# Shaping a nanobody against a bacterial DUF503 protein

The target is a bacterial DUF503 domain-containing protein.

Target sequence: MIIGVRTFDLYIPGCRSLKEKRFVVKSLRDKIRSRFNVSVAEVDHHDLWQRVKIAVVVVNTSADYTNGLLDKVLQIVESERRVNIIEIQTELL

Starting nanobody, numbered sequentially rather than by an antibody scheme: QVQLVETGGGLVQPGGSLRLSCTASGFTVITSYMTWYRQAPGKQRELVAVIQRGDGRTNYTDSVRGRFTISRDNTKNMVYLQMNSLKPEDTAVYYCNVPGYNSWGQGTQVTVSS

Folding the sequences together gives this model.
């Protein structure tokens, strides 16, 4: 059993309220979940309008498949023009 | 081991310009998400500018947008912050940063005063 976790520390330029932030985060989460069977959660920076940390979690039997899936998720996050990646961390358990 | 060394700070009049440099070792800047932060006395460290790996897309906090430019030189493994139209509110210690790098160097002091 392989558990893949990738966290994204994101900057949301121009965001001026928690409501606006939640809209951006929901849109990104929905894009990821529409393509992959993964769990996505907001895990830090809850009080900040222009910062969010999200975690993407997947369970699988193959490390290669898990890394490949997480890389495709990374491509979605990198393509999202409303956010910028400040930091990523990846862990396989 | 990862090291980042910030240089180029100084004392400048309002409306002036400075170019900060960040010399990177132990990793390659083109394959990294690079950031500039700043910290004024009594304040939390705040994001200033980001440059994405690969395509080099940049972004800035609202307070510096249009005045500051982040860039990189892949052959020298360096990141820059060009700061124009400086204001007293820009006075801070400036730090560059890379993901997974959890120690902060000395930074470089920028002081904008009349």
């Amino acid at each position: 059993m392989i558990i893949g976790v990738r966290t994204f520390d994101l900057y949301i330029p121009g965001c001026r309220s928690l409501k606006e932030k939640r809209f951006v985060v929901k849109s990104l989460r929905d894009k990821i979940r529409s393509r992959f069977n993964v769990s996505v959660a907001e895990v830090d920076h809850h009080d900040l309008w222009q910062r969010v940390k999200i975690a993407v979690v997947v369970v699988n039997t193959s490390a290669d498949y898990t890394n490949g899936l997480l890389d495709k998720v990374l491509q979605i996050v990198e393509s999202e023009r409303r956010v910028n990646i400040i930091e990523i961390q990846t862990e396989l358990l | 081991q990862v090291q980042l060394v910030e240089t180029g700070g100084g004392l400048v009049q309002p409306g002036g310009s400075l170019r900060l440099s960040c010399t990177a070792s132990g990793f390659t800047v083109i394959t990294s998400y690079m950031t500039w932060y700043r910290q004024a006395p009594g304040k939390q460290r705040e994001l200033v500018a980001v440059i994405q790996r690969g395509d080099g897309r940049t972004n800035y906090t609202d307070s510096v947008r249009g005045r500051f430019t982040i860039s990189r030189d892949n052959t020298k493994n360096m990141v820059y912050l060009q700061m124009n139209s400086l204001k007293p509110e820009d006075t801070a210690v400036y730090y560059c940063n890379v993901p997974g790098y959890n120690s902060w160097g000395q930074g470089t002091q920028v002081t904008v005063s009349s």

Every structure and outcome here is a model's prediction, not an experimental measurement.

## CDR1 and CDR2 positions 31 and 50

The first candidate pairs T31D with V50I, which may render the binder more potent at binding the target than the starting design. Position 31, in CDR1, makes no lasting contact as either threonine or aspartate. In CDR2, V50 rests against target N84, and isoleucine keeps that contact while also reaching the ring of target Y11. Binder D62 gains a hydrogen bond to target Q50 as well.

An extra carbon meeting an aromatic surface is a plausible source of the gain, though the mutations are not tested apart. Both carry forward into the current lead.

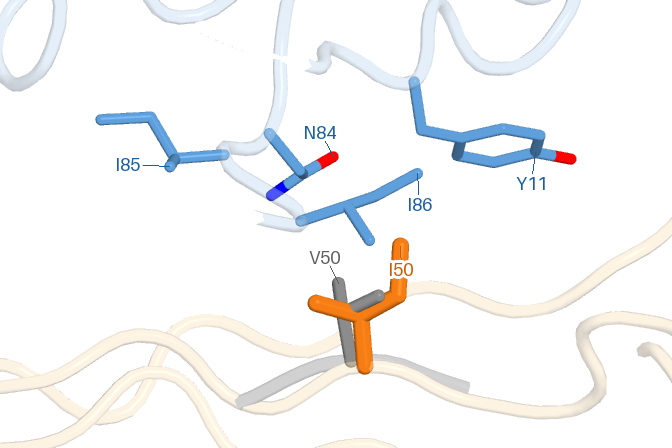
V50I beside target Y11, N84, I85 and I86, with the old side chain in gray, the new one in orange and target residues in blue. The close-ups each come from a single predicted structure, whose polar contacts are dashed; some don't hold up in repeat predictions, and the text doesn't count them.

## Along the target's N84–I88 strand

Engineered into the current lead, the P99G mutation is predicted to tighten binding greatly. The CDR3 proline lies against target E87, whereas glycine only grazes I86 and E87, so added contact cannot explain the gain. Proline restricts the backbone, and removing it may let the loop settle more comfortably beside the target strand. G99 joins the current lead.

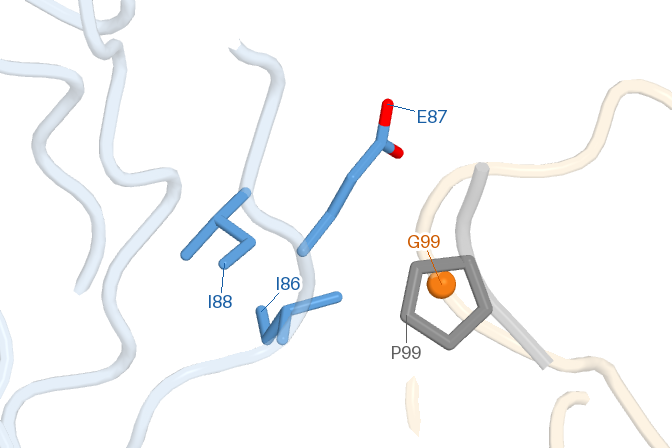
P99G next to target I86, E87 and I88.

Next come Q52R and G100Y, and the model says they weaken the interface severely. In the current lead, Q52 of CDR2 sits against target N84 and hydrogen bonds to the backbone of I85, while G100 of CDR3 brushes target E87, I88 and Q89. The candidate cannot be placed reliably on the target, so its contacts are unknown. Larger side chains might crowd the strand at either position.

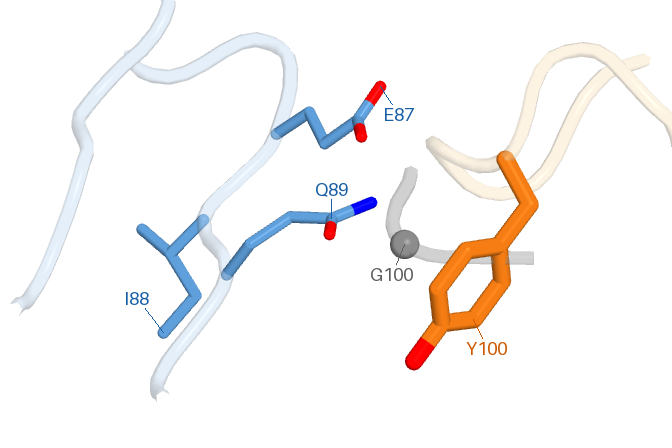
G100Y, overlaid on the earlier design's pose, near target E87, I88 and Q89.

With Q52E and G100A at the same positions, the binder's predicted hold on the target loosens. E52 keeps glutamine's contacts and even adds a hydrogen bond to target N84, and A100 skims the same residues as glycine. Elsewhere, binder I50 loses its contact with N84, and binder R57 is no longer close to the like-charged target R81.

These mixed changes give no clear cause. Placing a charge against the strand may be costly, as may giving up glycine's flexibility. Neither mutation is kept.

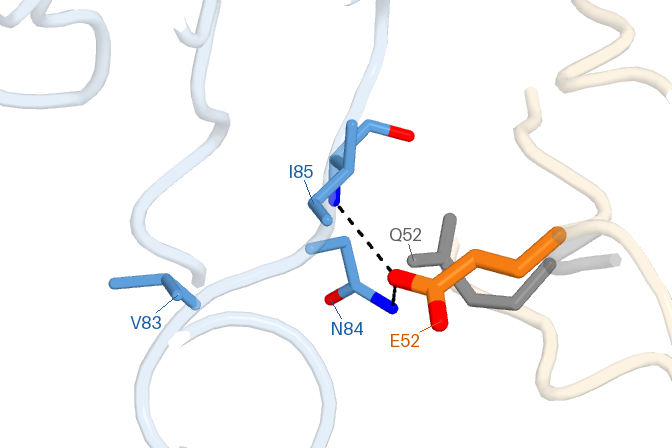
Q52E alongside target V83, N84 and I85.

## CDR1, facing the target's helix and strand

Within the binder, Y33H and Q52L together sharply decrease predicted affinity. Y33 spans two structural elements of the target, hydrogen bonding to E78 on a helix and lying against I85 and I88 on the strand. Histidine is shorter and more polar, and a leucine side chain at 52 cannot reproduce glutamine's hydrogen bond to the I85 backbone. Either could matter, but the model finds no dependable binding arrangement to inspect.

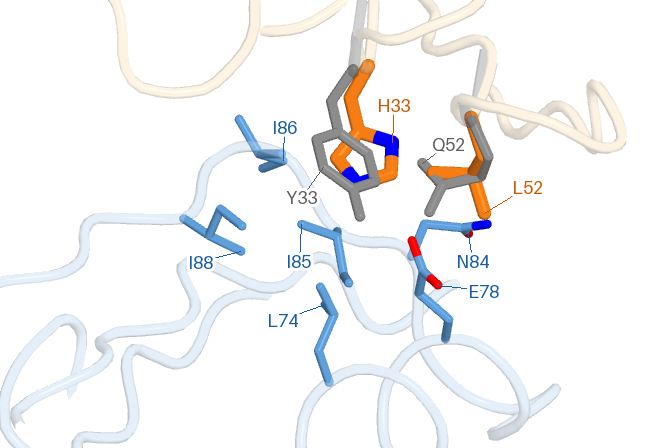
Y33H and Q52L, overlaid on the earlier design's pose, with target L74, E78, N84, I85, I86 and I88.

The next candidate carries Y33N alone, and is computed to bind more weakly than the current lead. Asparagine still touches target I85 but gives up E78 and I88. Its neighbors rearrange: binder L47 and I50 pick up target I86, I50 leaves Y11, and binder Q52 trades its packing against N84 for a hydrogen bond to the E78 backbone. The new contacts apparently do not repay the losses.

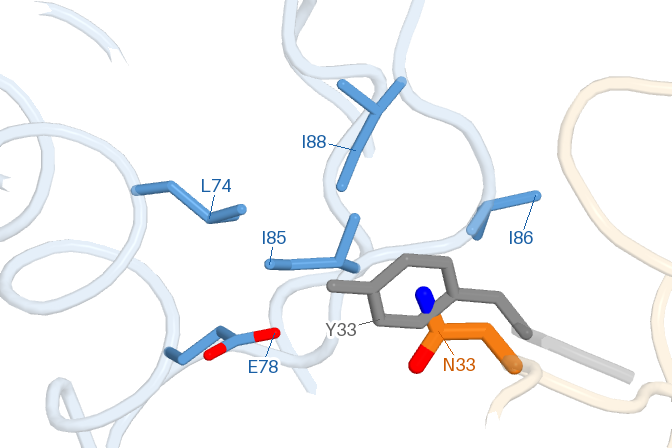
Y33N among target L74, E78, I85, I86 and I88.

Y33T may render the binder less potent than the current lead, according to the model. Threonine hydrogen bonds to the backbone of target I85 and nestles against I85 and I86, but reaches neither E78 nor I88. Binder R53 now meets I88, and Q52 swaps its packing against target N84 for hydrogen bonds to N84 and the E78 backbone. Farther away, the backbone of binder Y60 loses its bond to target Y11, suggesting that a change here is felt across the interface.

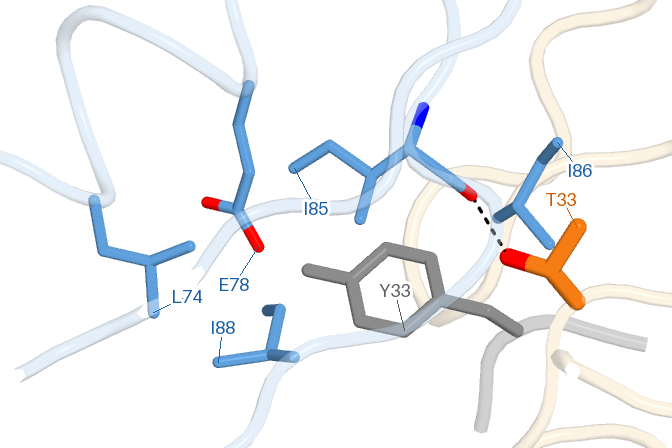
Y33T with target L74, E78, I85, I86 and I88.

Introduced into the current lead, T35I loosens modelled binding. This CDR1 threonine makes only glancing contact with target I86, while isoleucine settles against it, as do binder L47 and I50. Binder Q52 also gains a hydrogen bond to target N84. A hydrophobic cluster around I86 looks attractive, but I50 lets go of target Y11 in the process, which may outweigh it. T35 stays.

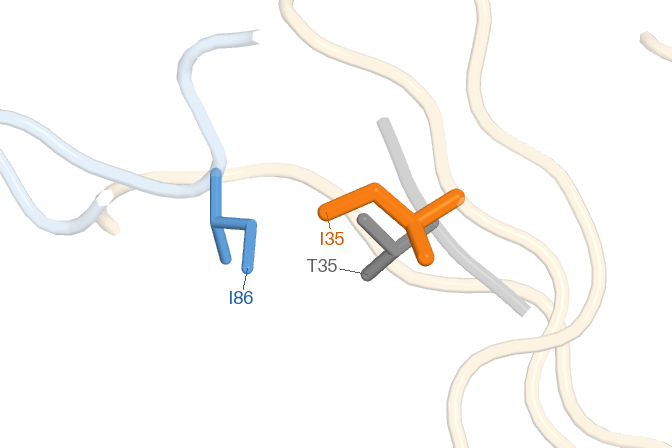
T35I beside target I86.

For Y33D with I50T, the model says the interface becomes far weaker. It offers no trustworthy placement of this candidate, so only chemistry can suggest why. Aspartate would put a negative charge where tyrosine bonds to the acidic target E78. Threonine would shorten the side chain that touches target Y11 and N84 and make it more polar. The two effects cannot be separated.

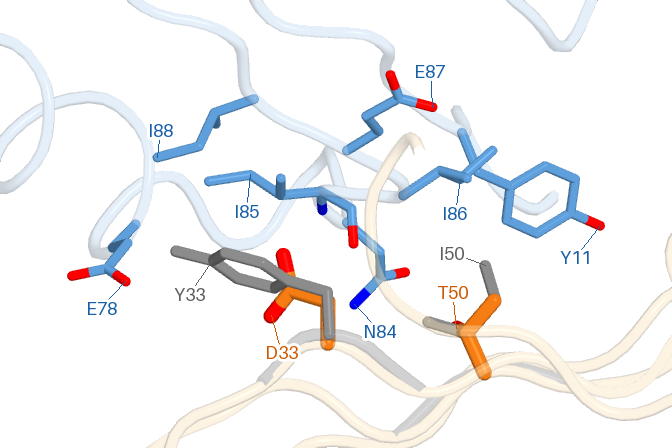
Y33D and I50T, overlaid on the earlier design's pose, with target Y11, E78 and N84 through I88.

With Y33S, the binder's computed hold on the target is about unchanged. Serine loses tyrosine's contacts, instead hydrogen bonding to the backbone of target I85 and touching I86. Binder I50 also gains I86, and Q52 exchanges its packing against target N84 for hydrogen bonds to N84 and the E78 backbone.

A ring at 33 is therefore not essential in the model. Unlike asparagine and threonine, serine leaves the binder's contacts with target Y11 in place, which may be why it fares better than they do. The current lead keeps Y33.

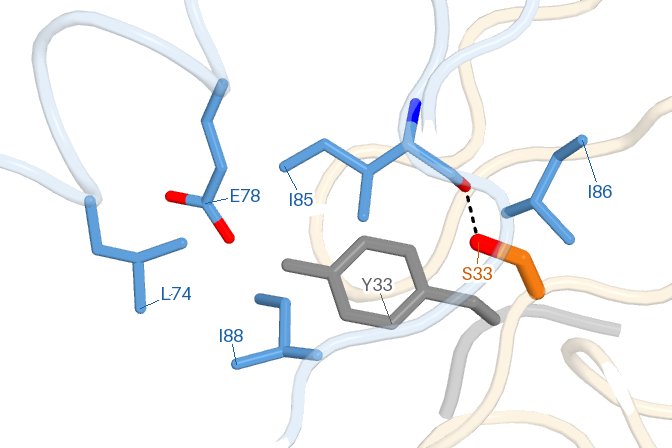
Y33S among target L74, E78, I85, I86 and I88.

## Around target Y11, P13 and N84

Made together, S32Y and I50V greatly decrease the binder's predicted affinity. Position 32 in CDR1 has no stable contact with the target before or after. Valine at 50 keeps target N84 but no longer reaches Y11, undoing the contact gained in the first candidate. That again points to Y11, although a bulky tyrosine at 32 could also disturb its own loop.

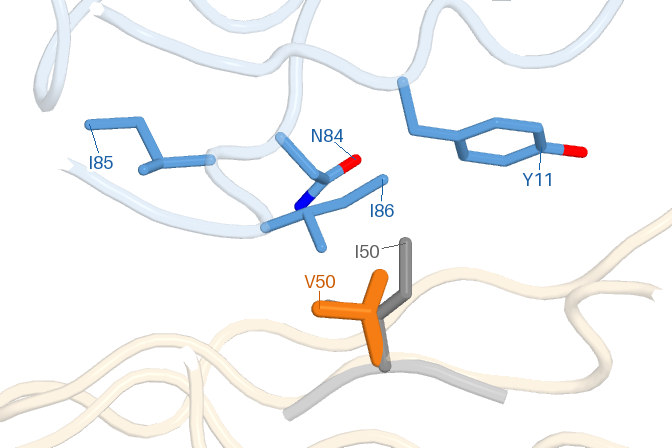
I50V near target Y11, N84, I85 and I86.

The candidate with N59R, in CDR2, is expected to bind far more weakly than the current lead. N59 leans on target P13 and hydrogen bonds to N84. Arginine keeps both interactions, adds packing against N84 and bonds to the backbone of target R81, while binder Q52 loses its own packing against N84.

The contacts alone do not explain so large a drop. One possibility is that more positive charge is unwelcome where binder R57 already sits near target R81.

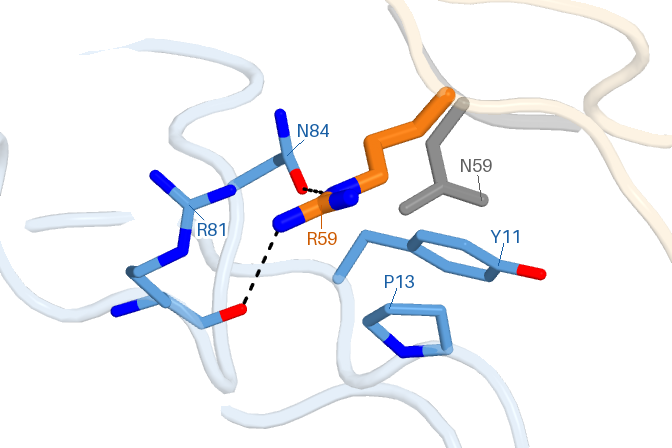
N59R with target Y11, P13, R81 and N84.

## CDR3 and its partners near target E87 and I88

T35L with G99Y may render the binder much less potent at binding than the current lead. Both original residues are small and lie lightly against the strand, T35 by target I86 and G99 by I86 and E87. The model cannot settle on a bound position for the candidate. There may be too little room for leucine, tyrosine or both.

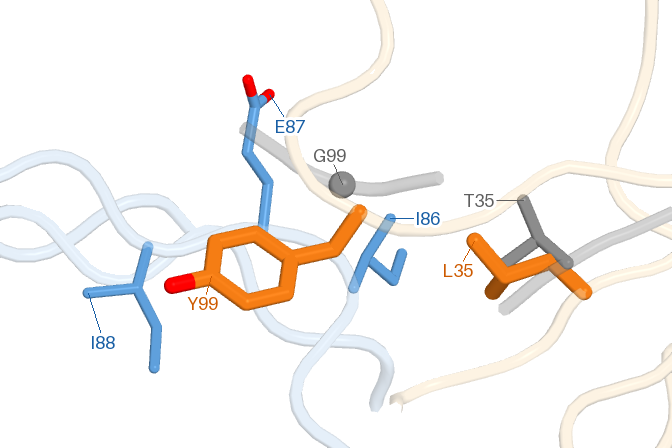
G99Y and T35L beside target I86, E87 and I88.

Engineered into the current lead, Y33F and G99S tighten predicted binding. Phenylalanine lacks the hydroxyl that bonds to target E78, but its ring rests against E78, I85 and I88. S99 fits against target E87 and hydrogen bonds to the backbone of I88, and the backbone of neighboring G100 gains a bond to E87.

Serine seems small enough to fit while fastening CDR3 to the strand, and phenylalanine suits the greasy isoleucines. Neither is tested alone, so the credit belongs to the pair, and both enter the current lead.

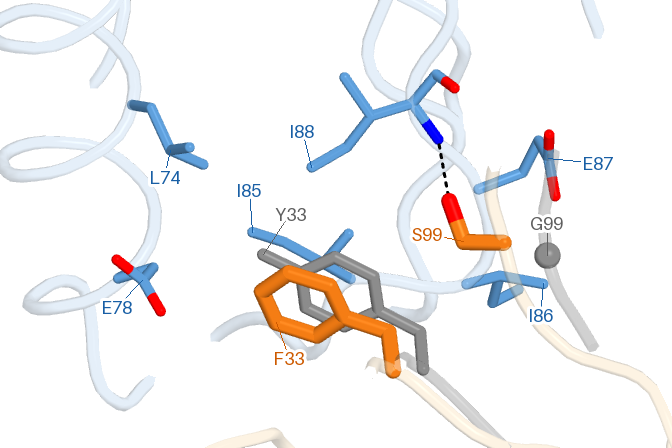
Y33F and G99S with target L74, E78 and I85 through I88.

The model says I50V with V98L weakens the interface greatly. Valine at 50 again loses target Y11. In CDR3, V98 has a faint contact with target E87 that leucine does not maintain, and the bond from the G100 backbone to E87 disappears. Separate parts of the interface suffer together, and either mutation could be responsible.

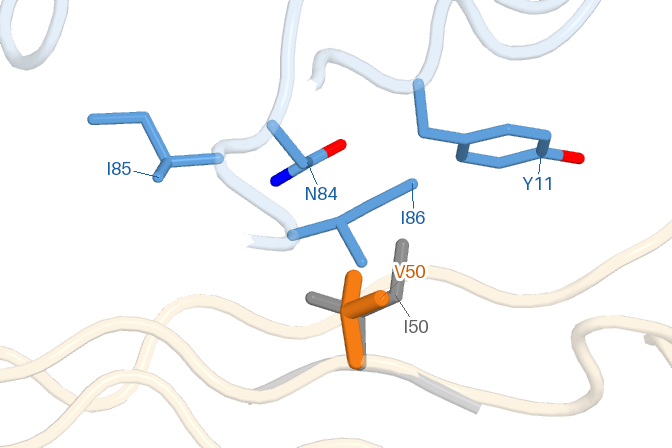
I50V beside target Y11, N84, I85 and I86.

With G100Y, this time alone, the binder's modelled hold loosens. Tyrosine gains contact with target I88, but the backbone hydrogen bond to E87 is lost. Glycine can adopt backbone shapes that other residues find strained, and the loop may need one here. That would also fit the earlier candidates carrying alanine or tyrosine at 100.

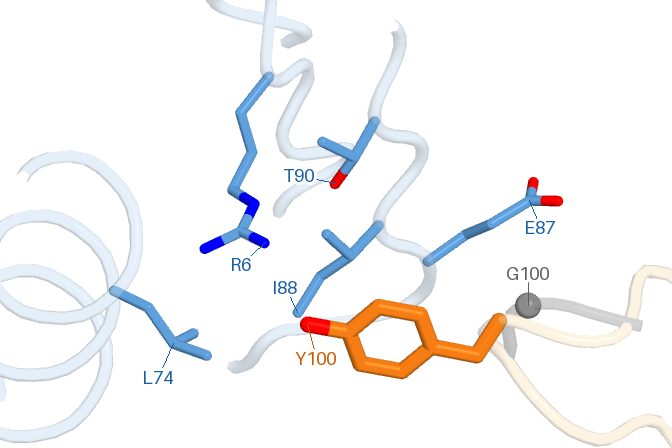
G100Y among target R6, L74, E87, I88 and T90.

Within the binder, F33I and N97D decrease computed affinity by a wide margin. I33 keeps target I85 and I88 and adds I86, but no longer reaches E78, and binder I50 loses target N84. In CDR3, N97 only just meets target E87, and aspartate puts a negative charge beside that glutamate. Repulsion is a likely contributor, though its share cannot be separated from the loss of the ring. Neither mutation is kept.

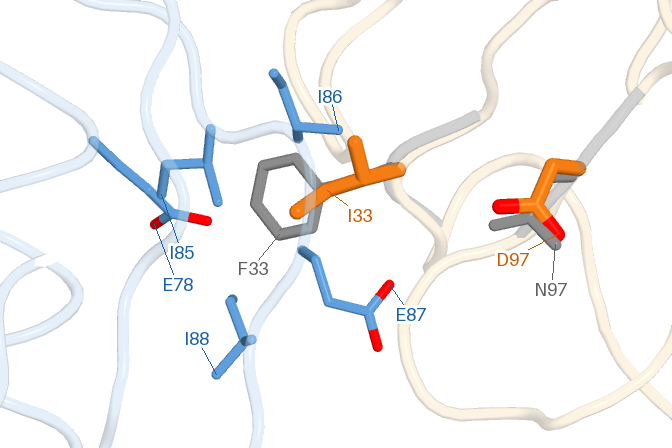
F33I and N97D with target E78 and I85 through I88.

## The whole interface

The best design overall is the one that emerges from Y33F and G99S. It differs from the start by T31D, Y33F, V50I and P99S, and is predicted to bind far better, with a confidently modelled interface.

Final sequence: QVQLVETGGGLVQPGGSLRLSCTASGFTVIDSFMTWYRQAPGKQRELVAIIQRGDGRTNYTDSVRGRFTISRDNTKNMVYLQMNSLKPEDTAVYYCNVSGYNSWGQGTQVTVSS

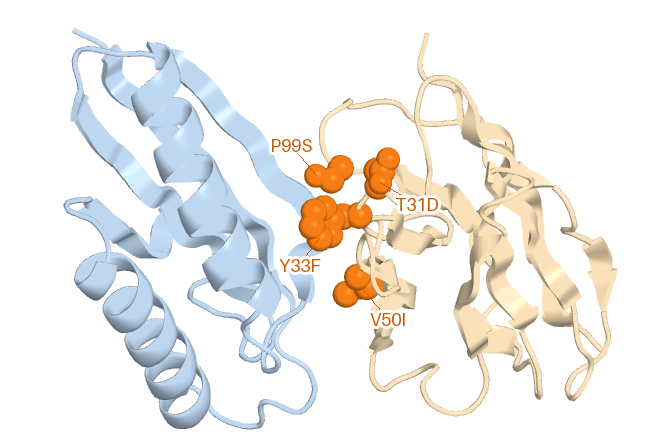
The final complex, with the target in pale blue, the binder in pale orange and side chains that differ from the start as orange spheres.

The predictions favor a binder that follows the target's N84–I88 strand while holding E78 on the helix and the ring of Y11. At binder position 50 they favor isoleucine, which reaches both Y11 and N84. Framework residues L47, Y60 and T61 also gather around Y11, and every candidate seen to lose a Y11 contact fares worse.

In CDR2, the favored residues at 52 and 59 are neutral amides, with Q52 bonding to the target's I85 backbone and N59 to N84. Binder R53 and D55 form salt bridges with target E78 and R81, though neither position is varied. At 33, phenylalanine or tyrosine spans helix and strand, and serine is a workable alternative. In CDR3, the predictions favor small residues: serine or glycine over proline at 99, and glycine at 100. D31 is carried along without evidence of a role of its own.

The predictions argue against asparagine or threonine at 33, isoleucine at 35, arginine at 59 and tyrosine at 100. Paired mutations add more tentative warnings against shortening I50, replacing Q52, adding bulk at 99 and placing acidic side chains beside target E78 or E87. Across this surface, they favor side chains that fit without displacing their neighbors' contacts.